# Side-chain edits in a minibinder against S-adenosylmethionine decarboxylase

The target was the S-adenosylmethionine decarboxylase proenzyme from Cyanophyceae: MQSYPVGDTPLVPVGRHCILELYDCPTHLLNNPVFIKQALEEAAKVAKSTLLSEVTHHFEPYGVTGLALLAESHISIHTWPEYGYIAVDIFTCGEYAEPEKACKYLVQAFQASSHTLLTLPRGKLSPEIQKRLEESLVLQVAEC

The starting design was a 64-residue minibinder: GKEEIKKRNKKEFMKILKEVIRVILEYIRSLLESGDLRMASEMTEVLPYIVANIIYFYEARVSQ

Computed backbone of the complex, before any changes:
Amino acid sequence: MQSYPVGDTPLVPVGRHCILELYDCPTHLLNNPVFIKQALEEAAKVAKSTLLSEVTHHFEPYGVTGLALLAESHISIHTWPEYGYIAVDIFTCGEYAEPEKACKYLVQAFQASSHTLLTLPRGKLSPEIQKRLEESLVLQVAEC
Amino acid sequence: GKEEIKKRNKKEFMKILKEVIRVILEYIRSLLESGDLRMASEMTEVLPYIVANIIYFYEARVSQ
């Protein structure tokens, strides 16, 4: 798609990492594991990602952890009802995933008074990703 | 009491961690069986990030 001159060309992003923090959310929403589960399901749909599985757990006396495993990555939600705070992480690897839309949905669903959103392109190859790309290239050459 | 709550939360945390790992490994296995080696490799790389995320936020919760 987009490219820059050789030498200073940034790597093509393999995905995006959205770090979303929600502040001053109504406490009763944050301590309700059924609501967290529903929010995860809708967030995955809004992100145009396929939901494979999810885990939701309520910690006594307060707090819910929810994780949605997606075909292209995952969404995690961790709540602190005692502070009205939610930490959200969304990793995506697919070109067609729209994680920022899931973030917008979550801000509204949890009625956050304020939020911060940081979106990081994942364009630096980890050693593991670089090894896989190199192995794929070798396989292609060997079959020629 | 409070000690019983902490013990219960730790047990439930370990249950969540085990369930997440089980689900991801089952998905990786299904990808391998269908021949989708690229996705199986990507999901193998995602697993440590998911586990670290769960551990990080569990530790943050209990330290309060």

The binder laid two helices across a site built mostly of target β-strands. Helix 1 ran from the target's F59 and E60 loop to a hydrophobic patch formed by L52, V55, L67 and L69. Helix 2 crossed a more mixed surface, including target H74, S76, H78 and W80. All structures and changes in binding were computed, not measured.

## E12→S/I54→H

Binder E12 rested against target H57, while binder I54 only grazed target L67 and H78. Predicted binding was stronger with both edits, and the variant became the working design. S12 made little contact, but H54 settled against L67 and H78. Histidine may suit this partly polar surface, although neither edit was tested alone.

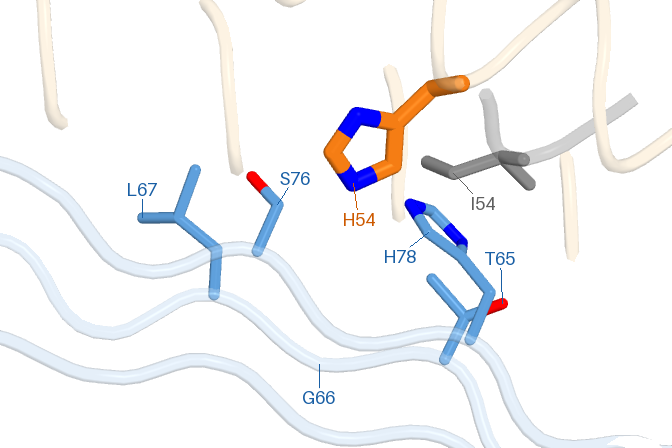
I54→H near target T65, L67, S76 and H78, with the old side chain gray, the new one orange and target residues blue. Only one of the repeated predictions is pictured each time, with dashes for its possible hydrogen bonds; the text follows the consensus of the predictions, so the two can differ.

## V23→N/A52→Y

Binder V23 touched target S53 and L69, whereas binder A52 had no consistent partner. The variant was predicted to bind worse and could not be placed reliably. An amide beside a leucine, or a bulky ring replacing alanine, could have been responsible.

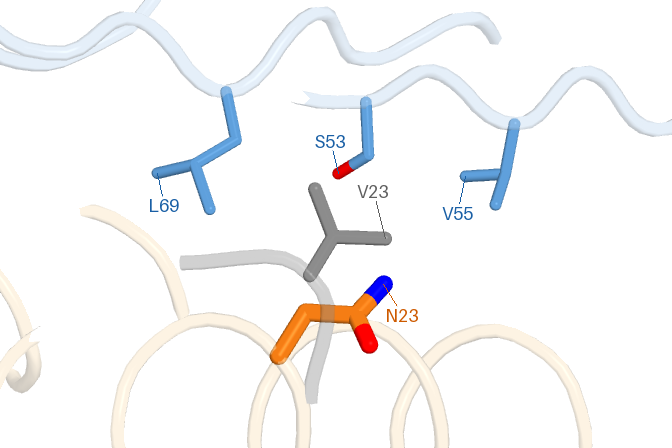
V23→N with target S53, V55 and L69.

## K15→H/R61→M

Binder K15 made no lasting contact, but R61 lay against target F59 and W80 and hydrogen-bonded to the T79 backbone. These edits were expected to reduce affinity sharply. No dependable pose emerged, though methionine's inability to donate that hydrogen bond offered a plausible cause.

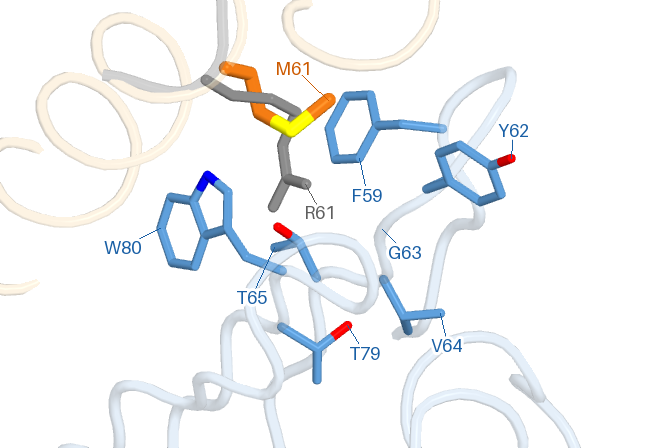
R61→M overlaid on the earlier pose, with target F59, T79 and W80.

## Y58→N

Binder Y58 leaned on target F59. Asparagine here underperformed the working design in silico. N58 still touched F59 and added a hydrogen bond to target T65, but other contacts disappeared, including binder H54 with target H78 and binder R61 with target W80. The larger ring probably supported the surrounding packing.

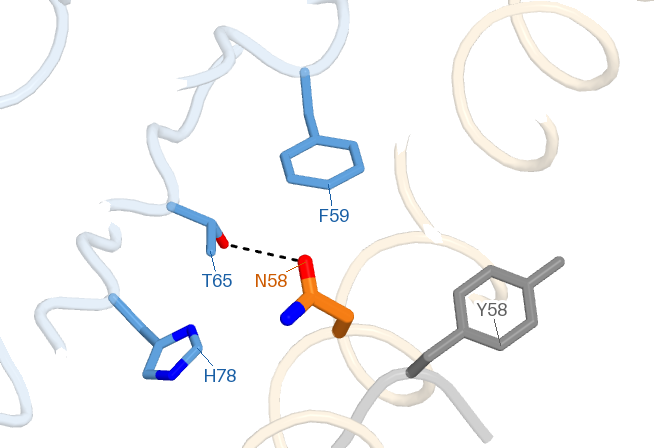
Y58→N with target F59, T65 and H78.

## F57→Y/A60→G

Binder F57 nestled among target H78, W80 and A87, and binder A60 brushed W80. Predicted binding was far weaker, and the binder's placement became uncertain. The added hydroxyl may have been hard to bury, or glycine may have loosened the helix.

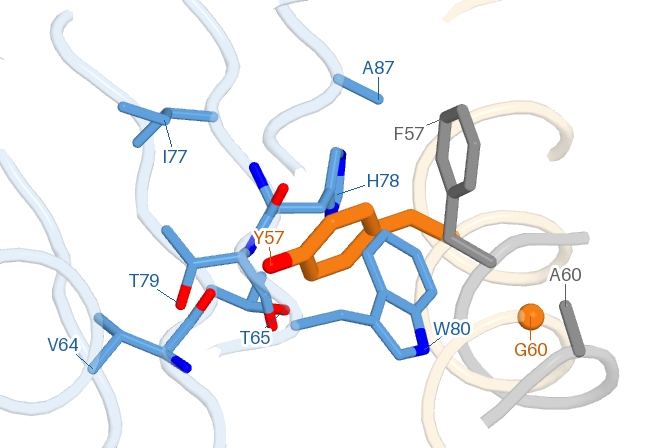
F57→Y/A60→G overlaid on the earlier pose, with target H78, W80 and A87.

## F57→V/R61→Q

This variant shortened binder F57 and R61, which both touched target W80. It was predicted to destabilize the complex severely and gave no trustworthy pose. Valine presumably filled less space, while glutamine may have fallen short of the target T79 backbone.

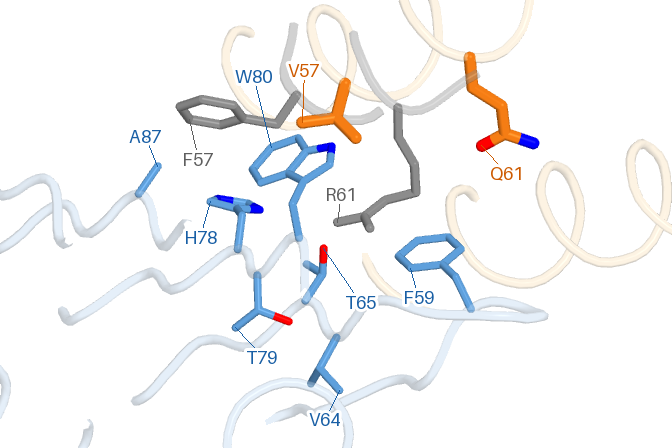
F57→V/R61→Q overlaid on the earlier pose, with target F59, H78, T79 and W80.

## E42→I

Binder E42 touched target C93 and formed a salt bridge with target R122. Isoleucine was expected to enhance affinity greatly and was carried forward. I42 contacted target V14 and C93, while binder I24, M43 and Y49 gained contacts with target L67, S73 and D89, respectively. Nonpolar packing here was apparently worth more than the salt bridge.

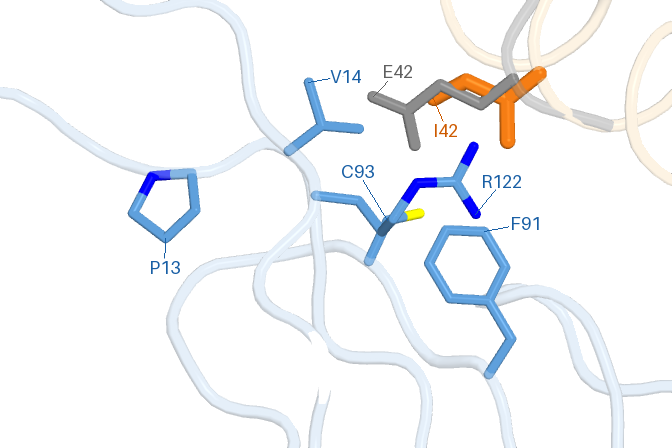
E42→I with target V14, F91, C93 and R122.

## I50→N/R61→N

Binder I50 sat against target L67 and H74, and binder R61 engaged target F59 and the T79 backbone. With two asparagines, the variant was predicted to bind much worse. Its pose was unresolved, but the edits plausibly removed hydrophobic cover at position 50 and reach at 61.

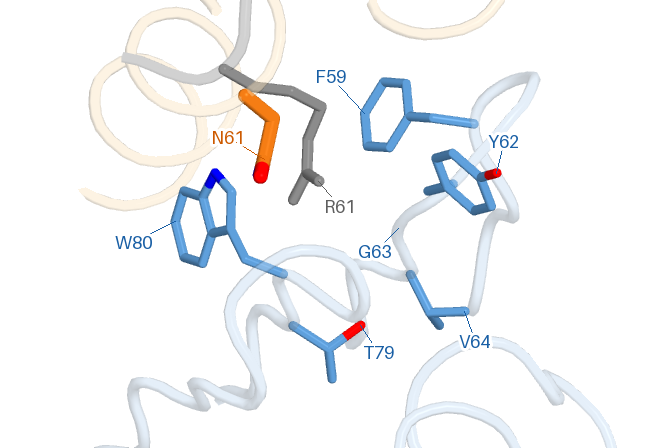
R61→N overlaid on the earlier pose, with target F59, T79 and W80.

## E19→F/R61→Y

Aromatic rings replaced binder E19, which touched target V55, and binder R61, the partner of target F59 and T79. The variant underperformed by a wide margin in silico. F19 kept the V55 contact, but the binder shifted, and Y61 met target Y62 and W80 and hydrogen-bonded to E82. These contacts seemingly could not replace those of arginine.

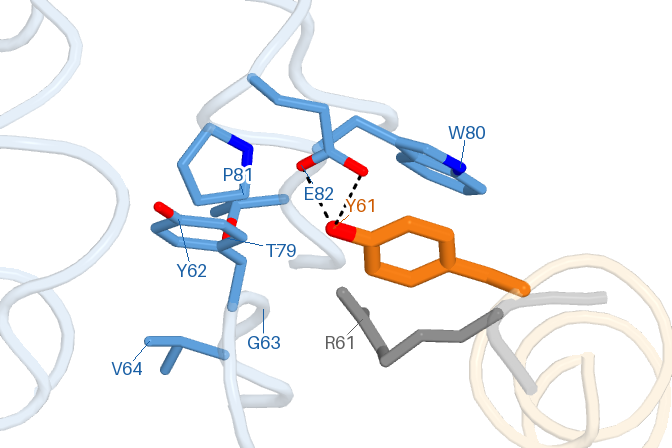
R61→Y with target Y62, T79, W80 and E82.

## Y49→T/F57→V

Binder Y49 contacted target H17 and D89, while binder F57 reached target H78, W80 and A87. Predicted binding was much weaker after both were shortened. T49 lost steady contact, and V57 retained H78 and W80 but not A87. Both β-branched residues were probably too small to span the gap, though their effects were not separated.

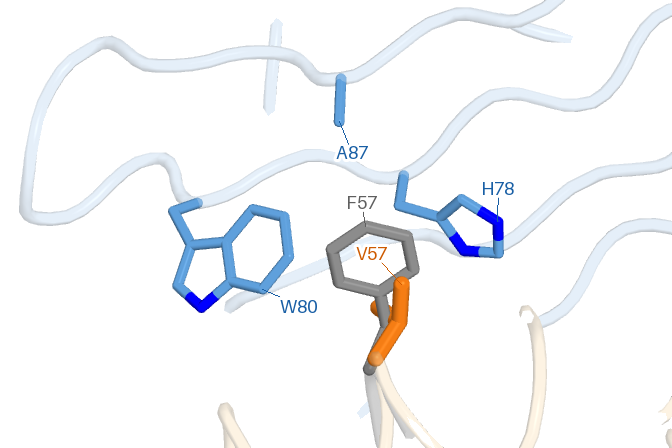
F57→V with target H78, W80 and A87.

## Y49→L/I50→T

Binder Y49 and I50 together covered target H17, D89, L67 and H74. Replacing them was predicted to destabilize the complex greatly, and no reliable arrangement was found. Threonine, like asparagine earlier, may have been too polar beside L67.

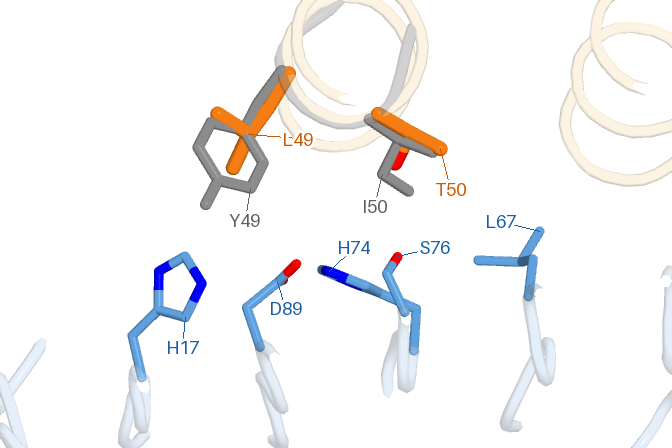
Y49→L/I50→T overlaid on the earlier pose, with target H17, L67, H74 and D89.

## I16→F/I24→V

In helix 1, I16 touched target V55 and H57, and I24 touched target L67. This pair outperformed the working design in silico and was retained. F16 kept both partners and added target T56, T65 and G66, whereas V24 only skimmed L67 and L69. Binder Y49 and N53 also gained hydrogen bonds to target D89, and N53 to H78. The ring likely filled spare room over the strands, although its contribution was not isolated.

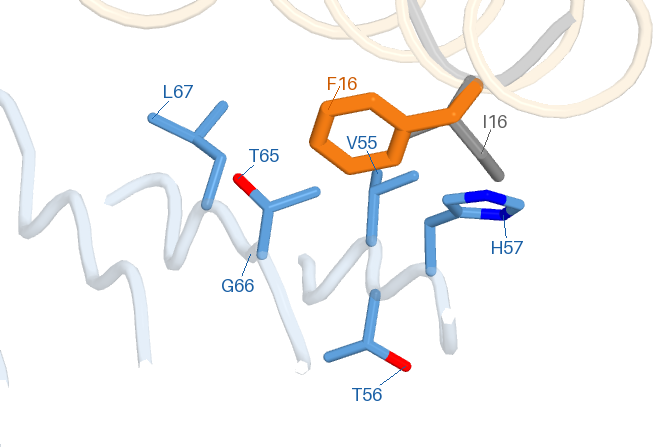
I16→F with target V55, T56, H57, T65 and G66, the old binder overlaid on the new pose.

## Y49→H

Binder Y49 now touched target H17 and hydrogen-bonded to D89. Histidine left predicted binding about the same and was not adopted. H49 had no persistent partner, suggesting that the tyrosine's contacts were dispensable and that the earlier paired losses owed more to F57→V and I50→T.

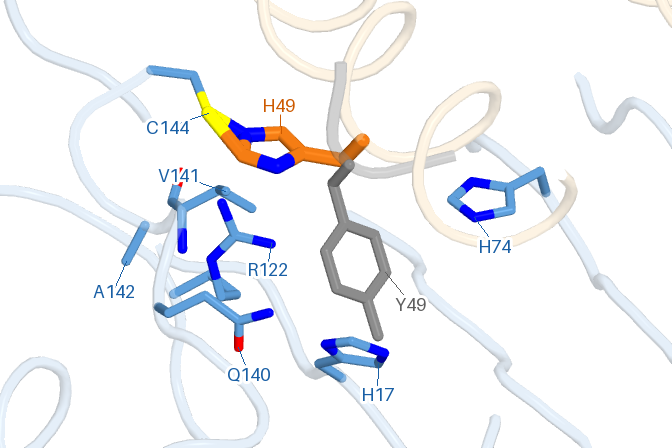
Y49→H with target H17, H74 and R122.

## Y27→W/M39→R

Binder Y27 lay on target L52, L69 and A71, hydrogen-bonding to the A71 backbone, and binder M39 touched target E72 and C93. Expected affinity was essentially unchanged, so the working design stood. W27 kept the packing without the hydrogen bond, and R39 merely grazed A71. The lost contacts may have mattered little, unless the edits offset each other.

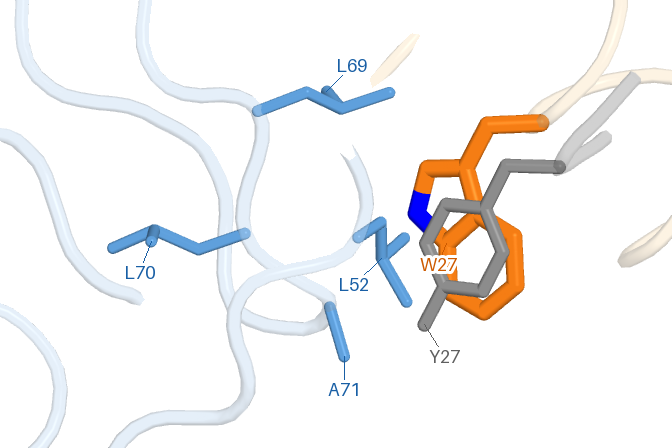
Y27→W with target L52, L69 and A71.

## I5→L/Q64→N

Near the binder's termini, I5 touched target E60 and Q64 brushed target Y83. The variant performed comparably in silico and was not kept. Both new residues reproduced the old contacts, as might be expected of conservative edits at the rim.

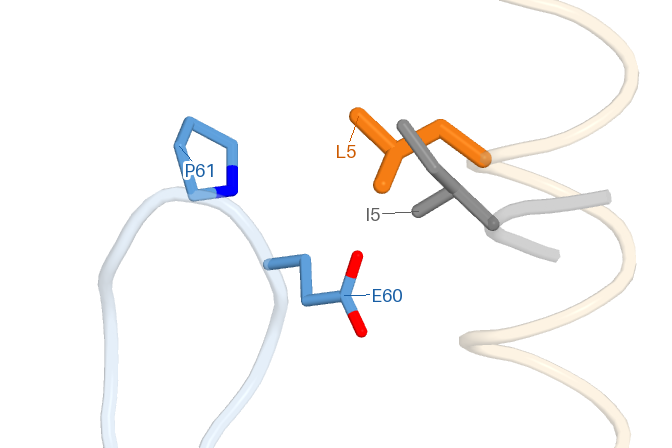
I5→L with target E60 and P61.

## F13→V/V20→A

Binder F13 contacted target F59, and binder V20 sat on target V55 and L67. Trimming both was expected to reduce affinity. V13 still reached F59, but A20 scarcely met its partners, so thinner hydrophobic packing was a likely cause.

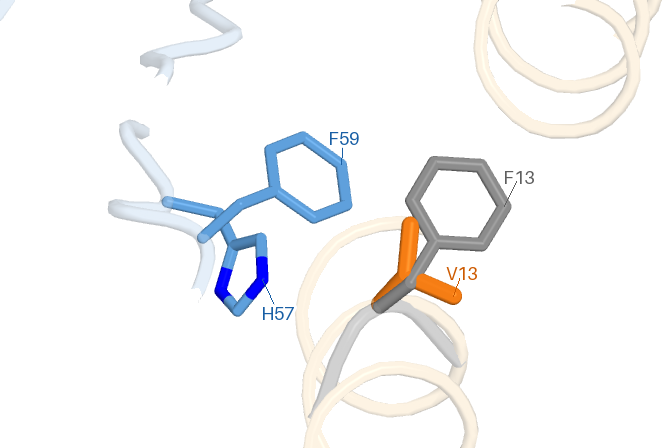
F13→V with target H57 and F59.

## M43→S/Y56→L

Binder M43 touched target S73, while binder Y56 had no regular contact. Predicted binding was weaker. Neither new residue engaged the target steadily, and hydrogen bonds from binder Y49 to target D89 and binder N53 to target H78 were lost, perhaps because helix 2 sat differently.

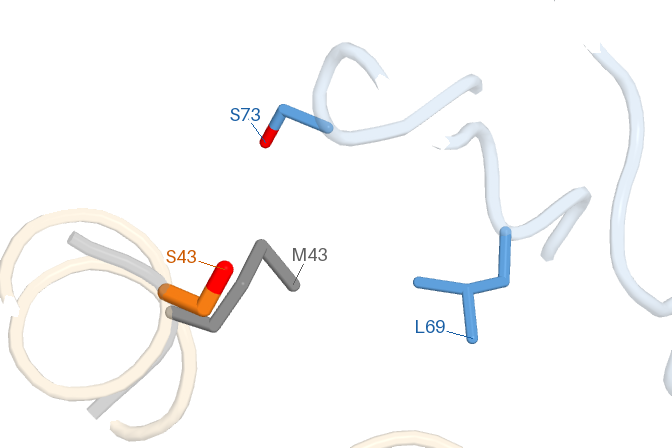
M43→S with target L69 and S73.

## E12→S/I16→F/I24→V/E42→I/I54→H

The best design combined these edits, had a confidently modelled interface and was predicted to bind far better than the start: GKEEIKKRNKKSFMKFLKEVIRVVLEYIRSLLESGDLRMASIMTEVLPYIVANHIYFYEARVSQ

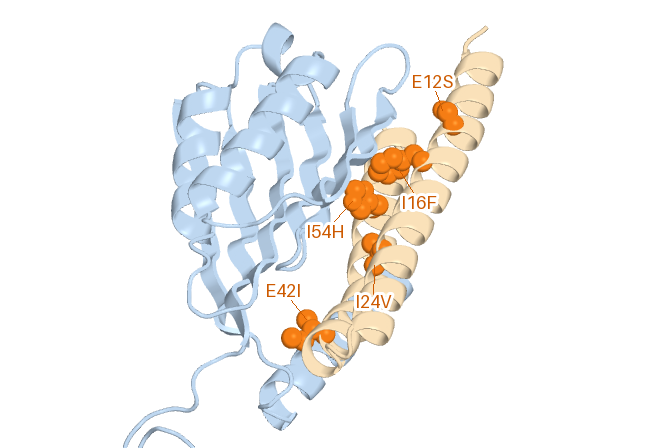
The final complex, with the target pale blue, the binder pale orange and side chains that differ from the start as orange spheres.

On binder helix 2, the predictions favored a nonpolar residue at position 42 against target V14 and C93, the only gain traced to a single edit. They also favored hydrophobic I50 over target L67 and H74, F57 among target H78, W80 and A87, and R61 reaching the target T79 backbone. Every variant altering those three positions was predicted to bind far worse, although each carried a second edit. Between them, polar groups suited the surface: in the final model, binder N53 hydrogen-bonded to target H78 and D89, and binder H54 to target T65 and S76.

On helix 1, the favored designs covered the target's V55, L67 and L69 patch with an aromatic residue at 16 and nonpolar residues at 20 and 23, while binder F13 and, from helix 2, Y58 met target F59. Binder positions 5, 27, 39, 49 and 64 tolerated some change. The predictions argued against shrinking the main packing residues, making them more polar, or giving up the arginine at 61.